# Mutations in a minibinder against a histidine kinase

The target is a histidine kinase from Betaproteobacteria, possibly a single domain of it.

Target sequence: MRVLYIDDDRINSLLFVEACRFAGGVETETAASGAEAMEVVQRWRPDLLVVDLHLPDTNGYALLPALRAQLQAPTLPAFLCTADETALVAGPAQEAGFDGCWSKPVDLQSILAELARRSGHSGLDRN

Starting binder sequence: PLSDEAVERFLKAIKERVRREYGLRDPSDRRKLRRFVRQIAKGNPRASDLADEFMRVIEELSRQ

This is the structural model for those sequences.
């Protein structure tokens, strides 16, 4: 499974990448801006998007439809990450087409549960 | 849910990765990482000592 994580924050990106590495069977790429994300998807096709709401050159609400259009994948699974209260952004996120919201810093349990659900793997302690 | 051993392995992996990253001089990066470490150690008493050790590493790296 390929996950593209889009966040200009190094700590959030580091934590997400390590969570995916810990889960196993997850290949990750990161992008620190909307422009970088658009570049990545030209050469690398993700199965899941995780998009920060506030990016240096755009916002997550605008970026998601652009990424889906570039990938020709209008229903590509996507989650919004935000430092804002998730209850306040849930409506706009759903309207933009996100499948859910995650708070920052990364909630390891929620991430690993969602990755397991989409990959069909039942456990995170498999070695 | 993660086992206590899995939480400990993950915290150790993050700590080693953080030691290779010298960007912890930014107070907001330190704040985010401390928050994450305390959240994952919450409800896991064995990880509490490792989390405290991790907090000391963050403090040491902030002074370099």
């Amino acid at each position: 499974m390929r996950v593209l994580y889009i966040d200009d924050d190094r700590i959030n990106s580091l934590l997400f990448v390590e969570a995916c590495r810990f889960a196993g069977g997850v290949e990750t790429e990161t992008a620190a801006s909307g422009a970088e994300a658009m570049e990545v998807v030209q050469r690398w096709r993700p199965d899941l998007l995780v998009v920060d709401l506030h990016l240096p050159d755009t916002n997550g609400y605008a970026l998601l439809p652009a990424l889906r259009a570039q990938l020709q994948a209008p229903t590509l699974p996507a989650f919004l990450c935000t430092a804002d209260e998730t209850a306040l952004v849930a409506g706009p996120a759903q309207e933009a087409g996100f499948d859910g919201c995650w708070s920052k810093p990364v909630d390891l349990q929620s991430i690993l549960a969602e990755l397991a659900r989409r990959s069909g793997h039942s456990g995170l302690d498999r070695n | 849910p993660l086992s206590d051993e899995a939480v400990e392995r993950f915290l150790k992996a993050i700590k080693e990765r953080v030691r290779r990253e010298y960007g912890l001089r930014d107070p907001s990066d330190r704040r985010k990482l401390r928050r994450f470490v305390r959240q994952i150690a919450k409800g896991n008493p064995r990880a509490s000592d490792l989390a405290d050790e991790f907090m000391r590493v963050i403090e040491e790296l902030s002074r370099q």

All structures and outcomes described here are computed predictions, not laboratory measurements.

## The two binder helices and their connecting loop

Design 1 introduces R17M, E21D, R35E and I40M into the starting binder, and predicted binding is much weaker. In the parent sequence, R17 and E21 of helix 1 rest against target L14, and R17 forms a salt bridge with target E18. On helix 2, R35 grazes target K104 and P105, and I40 meets target L108. Methionine cannot keep the salt bridge, but the variant has no reliable placement, so the cause is uncertain.

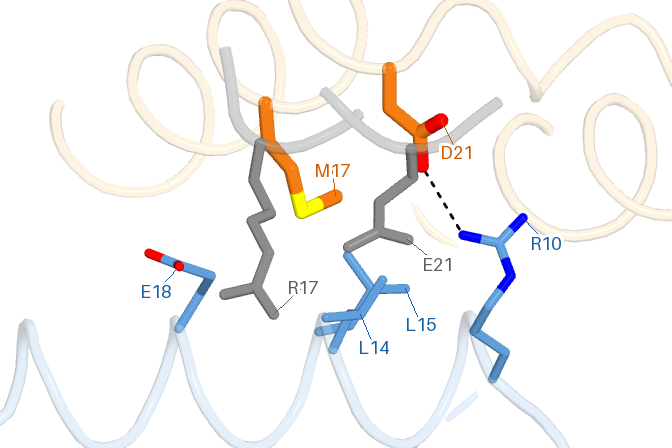
R17M and E21D near target R10, L14, L15 and E18, with old side chains gray, new ones orange and target residues blue. Each close-up shows one of several predicted models, with close polar atoms joined by dashes; the description keeps to bonds found in a majority of the models.

Design 2 carries A6I, R9N, R17Y and K32Q, and the modelled interface deteriorates. Binder A6 and R9 originally lie against target F22, while R17 and K32 pair with target E18 and D9. No dependable complex emerges, plausibly because both acidic residues lose their positive partners.

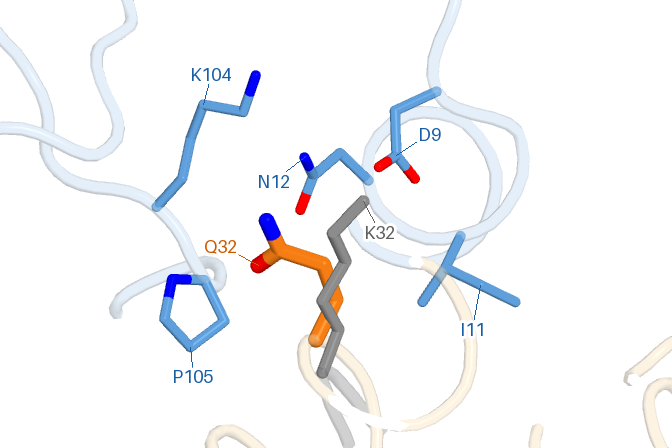
K32Q beside target D9, I11, N12 and P105.

With F10Y and D29E, design 3 is predicted to strengthen binding, and it becomes the parent sequence. On helix 1, Y10 keeps the ring's contacts with target E18, A19, F22 and L108 and adds a hydrogen bond to the backbone of target L15. On helix 2, E29 retains the salt bridge to target R10 and contact with target I11, but no longer puts a negative charge close to target D9. Either change could explain the gain.

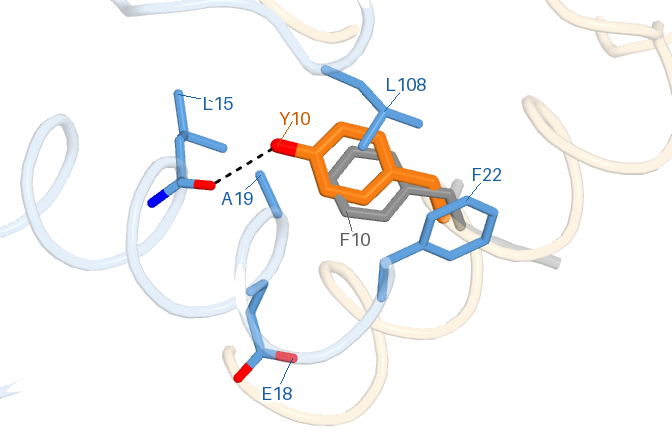
F10Y among target L15, E18, A19, F22 and L108.

In design 4, R9T, Y10N, Y22M and L24V make the modelled interaction much weaker. In the parent's loop, Y22 lies on target R10 and L14, and L24 skims target R10 and I11. The variant cannot be placed with confidence. One likely cost is that threonine and asparagine are too short to replace R9 and the Y10 ring against target F22.

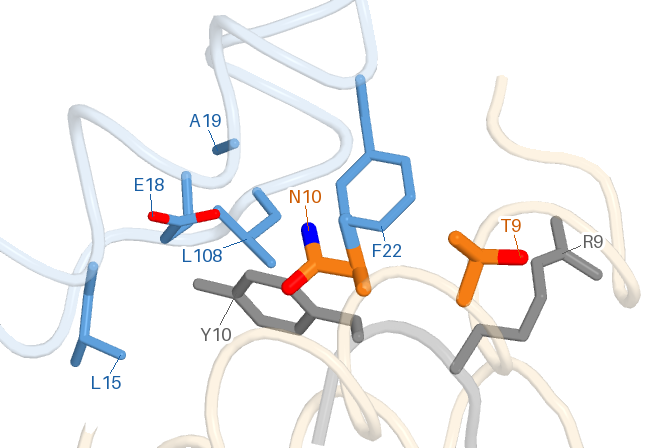
Y10N and R9T near target L15, E18, F22 and L108.

Design 5 combines G23D, E29D and F36Y, and predicted binding is essentially unchanged, so the parent sequence stays. Binder residue 23 keeps its hydrogen bond to target R10, which uses the backbone and needs no particular side chain. D29 again sits near the like charge of target D9, while Y36 adds target P105 to the L15 contact made by F36. These effects may offset each other.

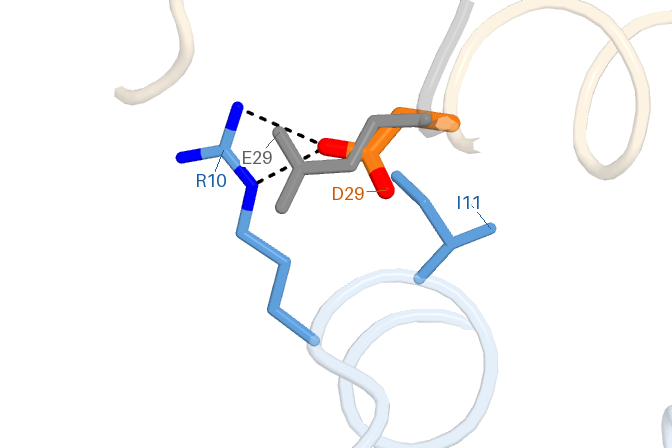
E29D beside target R10 and I11.

## Binder position 36 and the surface around target L15

Design 6 pairs L2E with F36L, and the modelled interface deteriorates sharply. Near the binder's N-terminus, L2 covers target L108, Q109 and L112, whereas E2 makes no lasting contact. L36 touches target L15 and P105, and binder K32 gains a hydrogen bond to target N12. A carboxylate probably suits the leucine-rich patch poorly, although losing the ring at 36 may also matter.

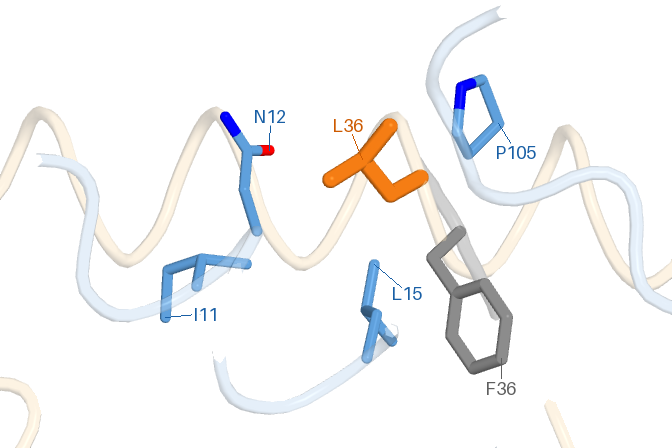
F36L near target I11, N12, L15 and P105.

For design 7, with E29R and F36K, predicted binding is far weaker. The bound arrangement is unresolved, but the old contacts suggest two problems. Arginine would face target R10 with a like charge, and lysine would bring a charge to nonpolar target L15.

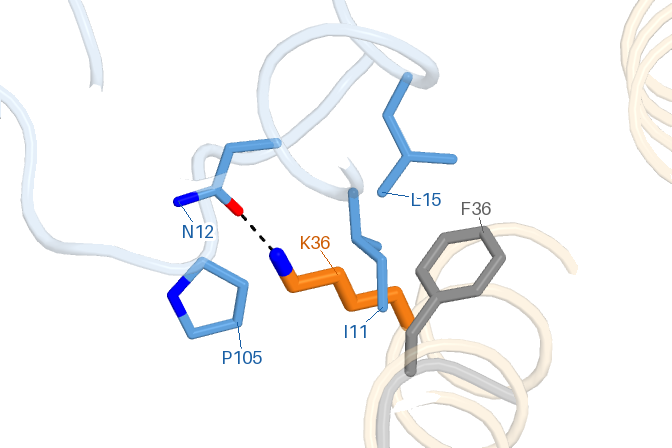
F36K near target I11, N12, L15 and P105.

Design 8 introduces I14V, Y22M and F36Y, and the modelled interface improves, so all three are carried forward. V14 preserves contacts with target L15 and E18, and M22 reaches target I11 as well as R10 and L14. Where F36 meets only target L15, Y36 also touches I11 and P105 and hydrogen-bonds to N12. Binder V18 and Q39 gain contacts with target L14 and P105, respectively. Tyrosine seems suited to this nonpolar surface with a polar edge, but it brings no net gain in design 5, so the accompanying mutations may matter too.

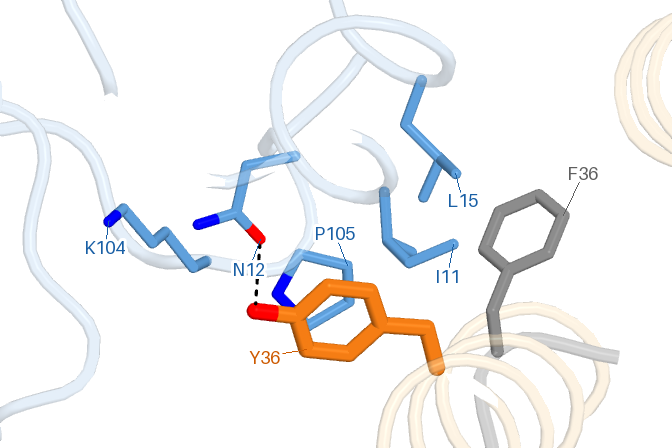
F36Y near target I11, N12, L15 and P105.

Design 9, carrying A6K, Y10F and Y36F, is predicted to weaken binding. Removing the two hydroxyls removes the hydrogen bonds to target N12 and the L15 backbone. F36 touches only target L15, and binder Q39 leaves target P105. K6 reaches further than alanine, contacting target F22 and bonding to the backbone of target D125, but this apparently does not compensate.

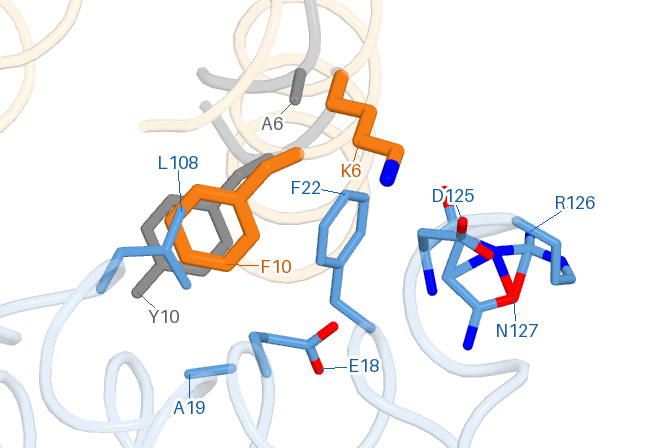
Y10F and A6K near target E18, F22, L108 and D125.

## The target surface from D9 to F22

Design 10 makes K32E and L33Y on helix 2, and the modelled interaction gets much weaker. Both parent residues lie against target I11, and K32 forms a salt bridge with target D9. Charge repulsion and crowding by the larger ring are reasonable explanations, though there is no trustworthy complex to check them against.

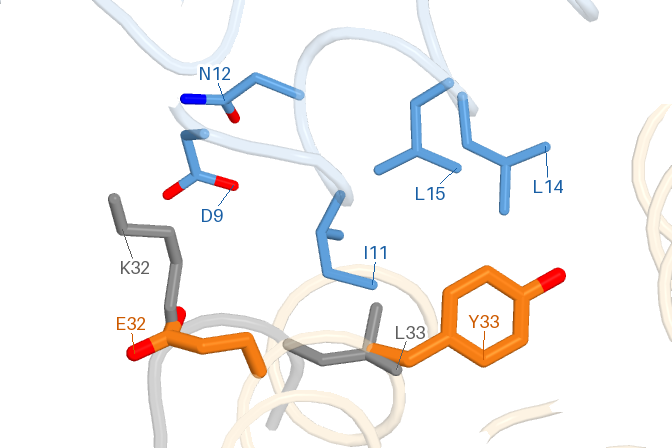
K32E and L33Y near target D9, I11, N12 and L15.

With V14K and Y36H in design 11, predicted binding is far weaker. Binder V14 and Y36 meet target L15 from different helices. Lysine would add a charge to that cluster, and histidine offers a smaller, more polar ring. Either could disrupt the packing, but the variant's position is uncertain.

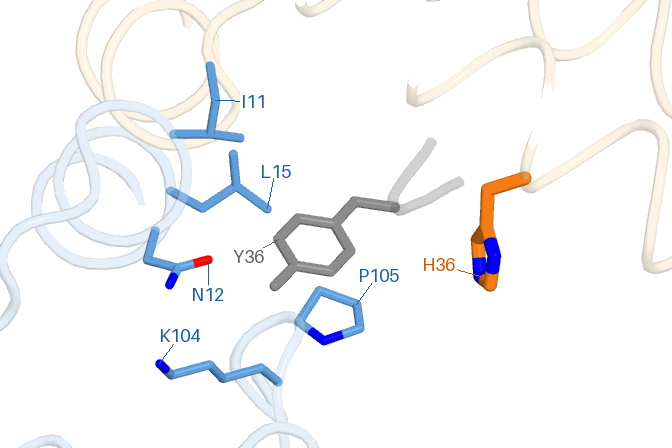
Y36H, laid onto the parent's pose, near target I11, N12, L15 and P105.

Design 12 carries R9Q and Y36F, and the modelled interface deteriorates. F36 keeps target L15 but loses I11, P105 and the hydrogen bond to N12, while Q9 only brushes target F22. Binder L2 and M22 also lose contacts, although E21 gains a salt bridge to target R10 and contact with L14. Together with design 9, this suggests that the hydroxyl at 36 helps, though neither design isolates it.

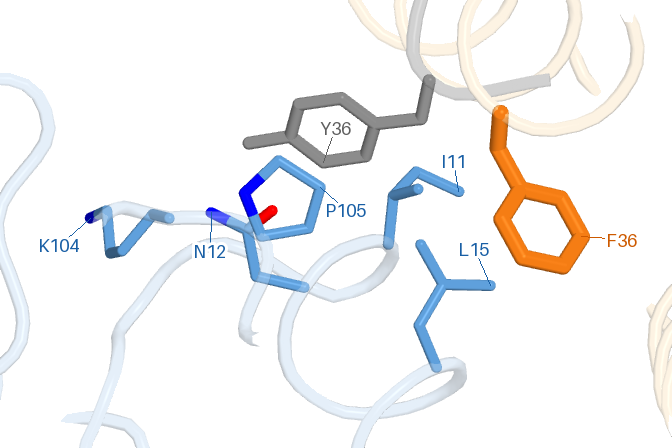
Y36F near target I11, N12, L15 and P105.

In design 13, Y10K and A13G are predicted to weaken binding greatly. No clear binding mode remains. Lysine is probably a poor substitute for a ring lodged among target A19, F22 and L108. Binder A13 hardly reaches target E18, so any cost of glycine more likely comes from loosening helix 1.

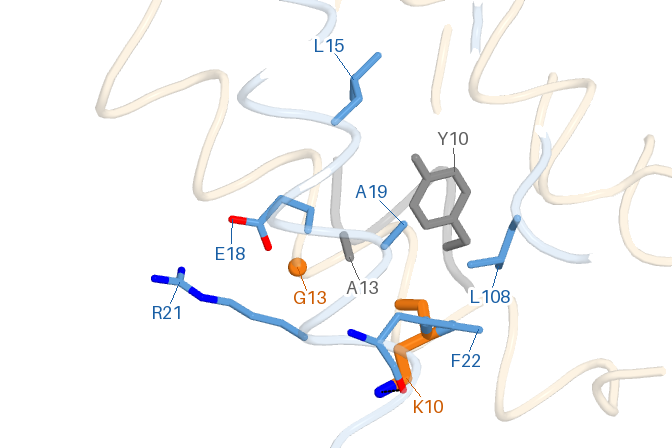
Y10K and A13G near target E18, A19, F22 and L108.

Design 14 combines R17M, L24I and K32D, and the modelled interaction gets weaker. M17 lies against target L14, L15 and E18 without a salt bridge, though binder R20 now pairs with E18, close to the like charge of target R21. D32 replaces attraction to target D9 with a like charge, and I24 loses the faint contacts of L24. Binder Y10 also loses its hydrogen bond and its contact with target E18, so the cost is probably shared among several sites.

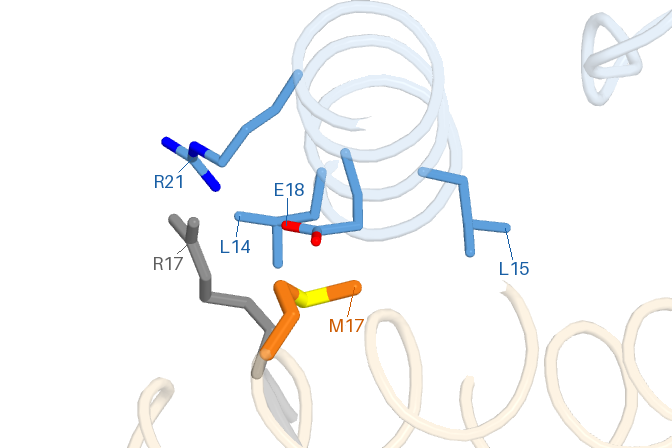
R17M near target L14, L15, E18 and R21.

Design 15 introduces V18I and L33Q, and the modelled interface deteriorates severely. In the parent sequence, V18 contacts target L14 and L33 contacts target I11. Polar glutamine may cover I11 poorly, and isoleucine may crowd its neighbors, but the predicted complex is too uncertain to tell.

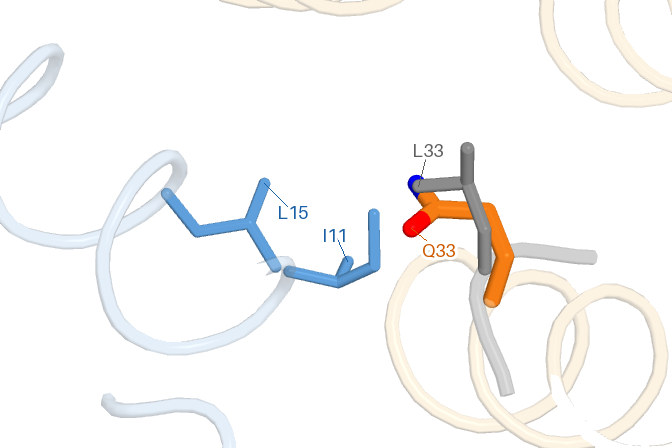
L33Q beside target I11 and L15.

For design 16, with A6R, R9H, Y10V and V14I, predicted binding is much weaker. V10 retains only target F22, losing E18, A19, L108 and the hydrogen bond to L15. H9 still meets target F22, R6 makes only glancing contacts, and I14 adds target L14, while binder V18 and M22 lose target L14 and I11, respectively. Because earlier parents accommodate I14, the missing ring at 10 is the likelier cause.

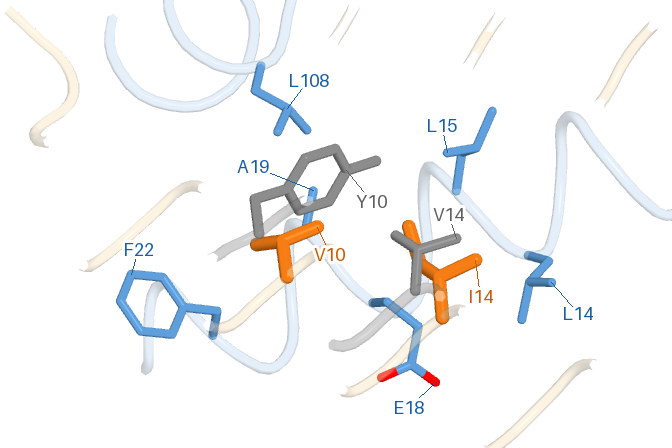
Y10V and V14I near target L14, L15, E18, F22 and L108.

Design 17 carries P1S, D4S, R9Q and L24M, and the modelled interaction gets stronger, so all four are kept. Their own contacts barely change: S1 grazes target Q109, S4 stays off the target, Q9 rests on target F22, and M24 skims target R10 and I11. Elsewhere, binder A6 settles against target F22, K32 reaches target P105, and Y36 hydrogen-bonds to the backbone of target V106. Binder L2, V18 and M22 lose some packing. The contacts at the mutated sites do not explain the gain.

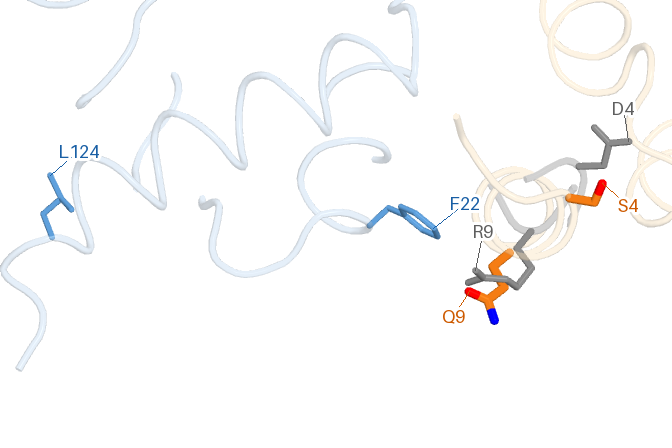
R9Q and D4S with target F22 and L124.

## The whole interface

Design 17 is the best overall, with predicted binding far stronger than that of the starting binder and a confidently modelled interface. It carries P1S, D4S, R9Q, F10Y, I14V, Y22M, L24M, D29E and F36Y.

Final binder sequence: SLSSEAVEQYLKAVKERVRREMGMRDPSERRKLRRYVRQIAKGNPRASDLADEFMRVIEELSRQ

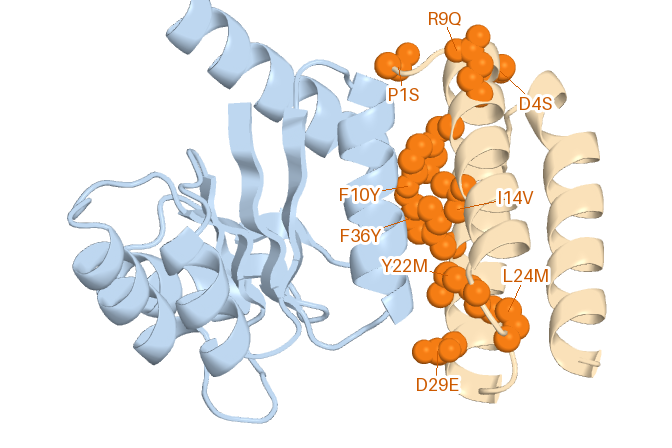
The final complex, with the target pale blue, the binder pale orange and side chains that differ from the start as orange spheres.

Every design changes several residues, so preferences at single positions are inferences. The predictions favor tyrosine at binder positions 10 and 36, each combining ring packing with a hydrogen bond. Y10 sits among target E18, A19, F22 and L108, while Y36 covers target L15 and P105. Around them, the favored designs keep nonpolar side chains: L2 and I40 against target L108, V14 against target L15, M22 against target L14, and L33 against target I11.

The predictions also favor complementary charges, with binder R17 facing target E18, E29 facing target R10, and K32 facing target D9. They disfavor designs that neutralize or reverse those charges, replace either tyrosine with a smaller or charged residue, or put charged or polar side chains at binder positions 2, 14 and 33.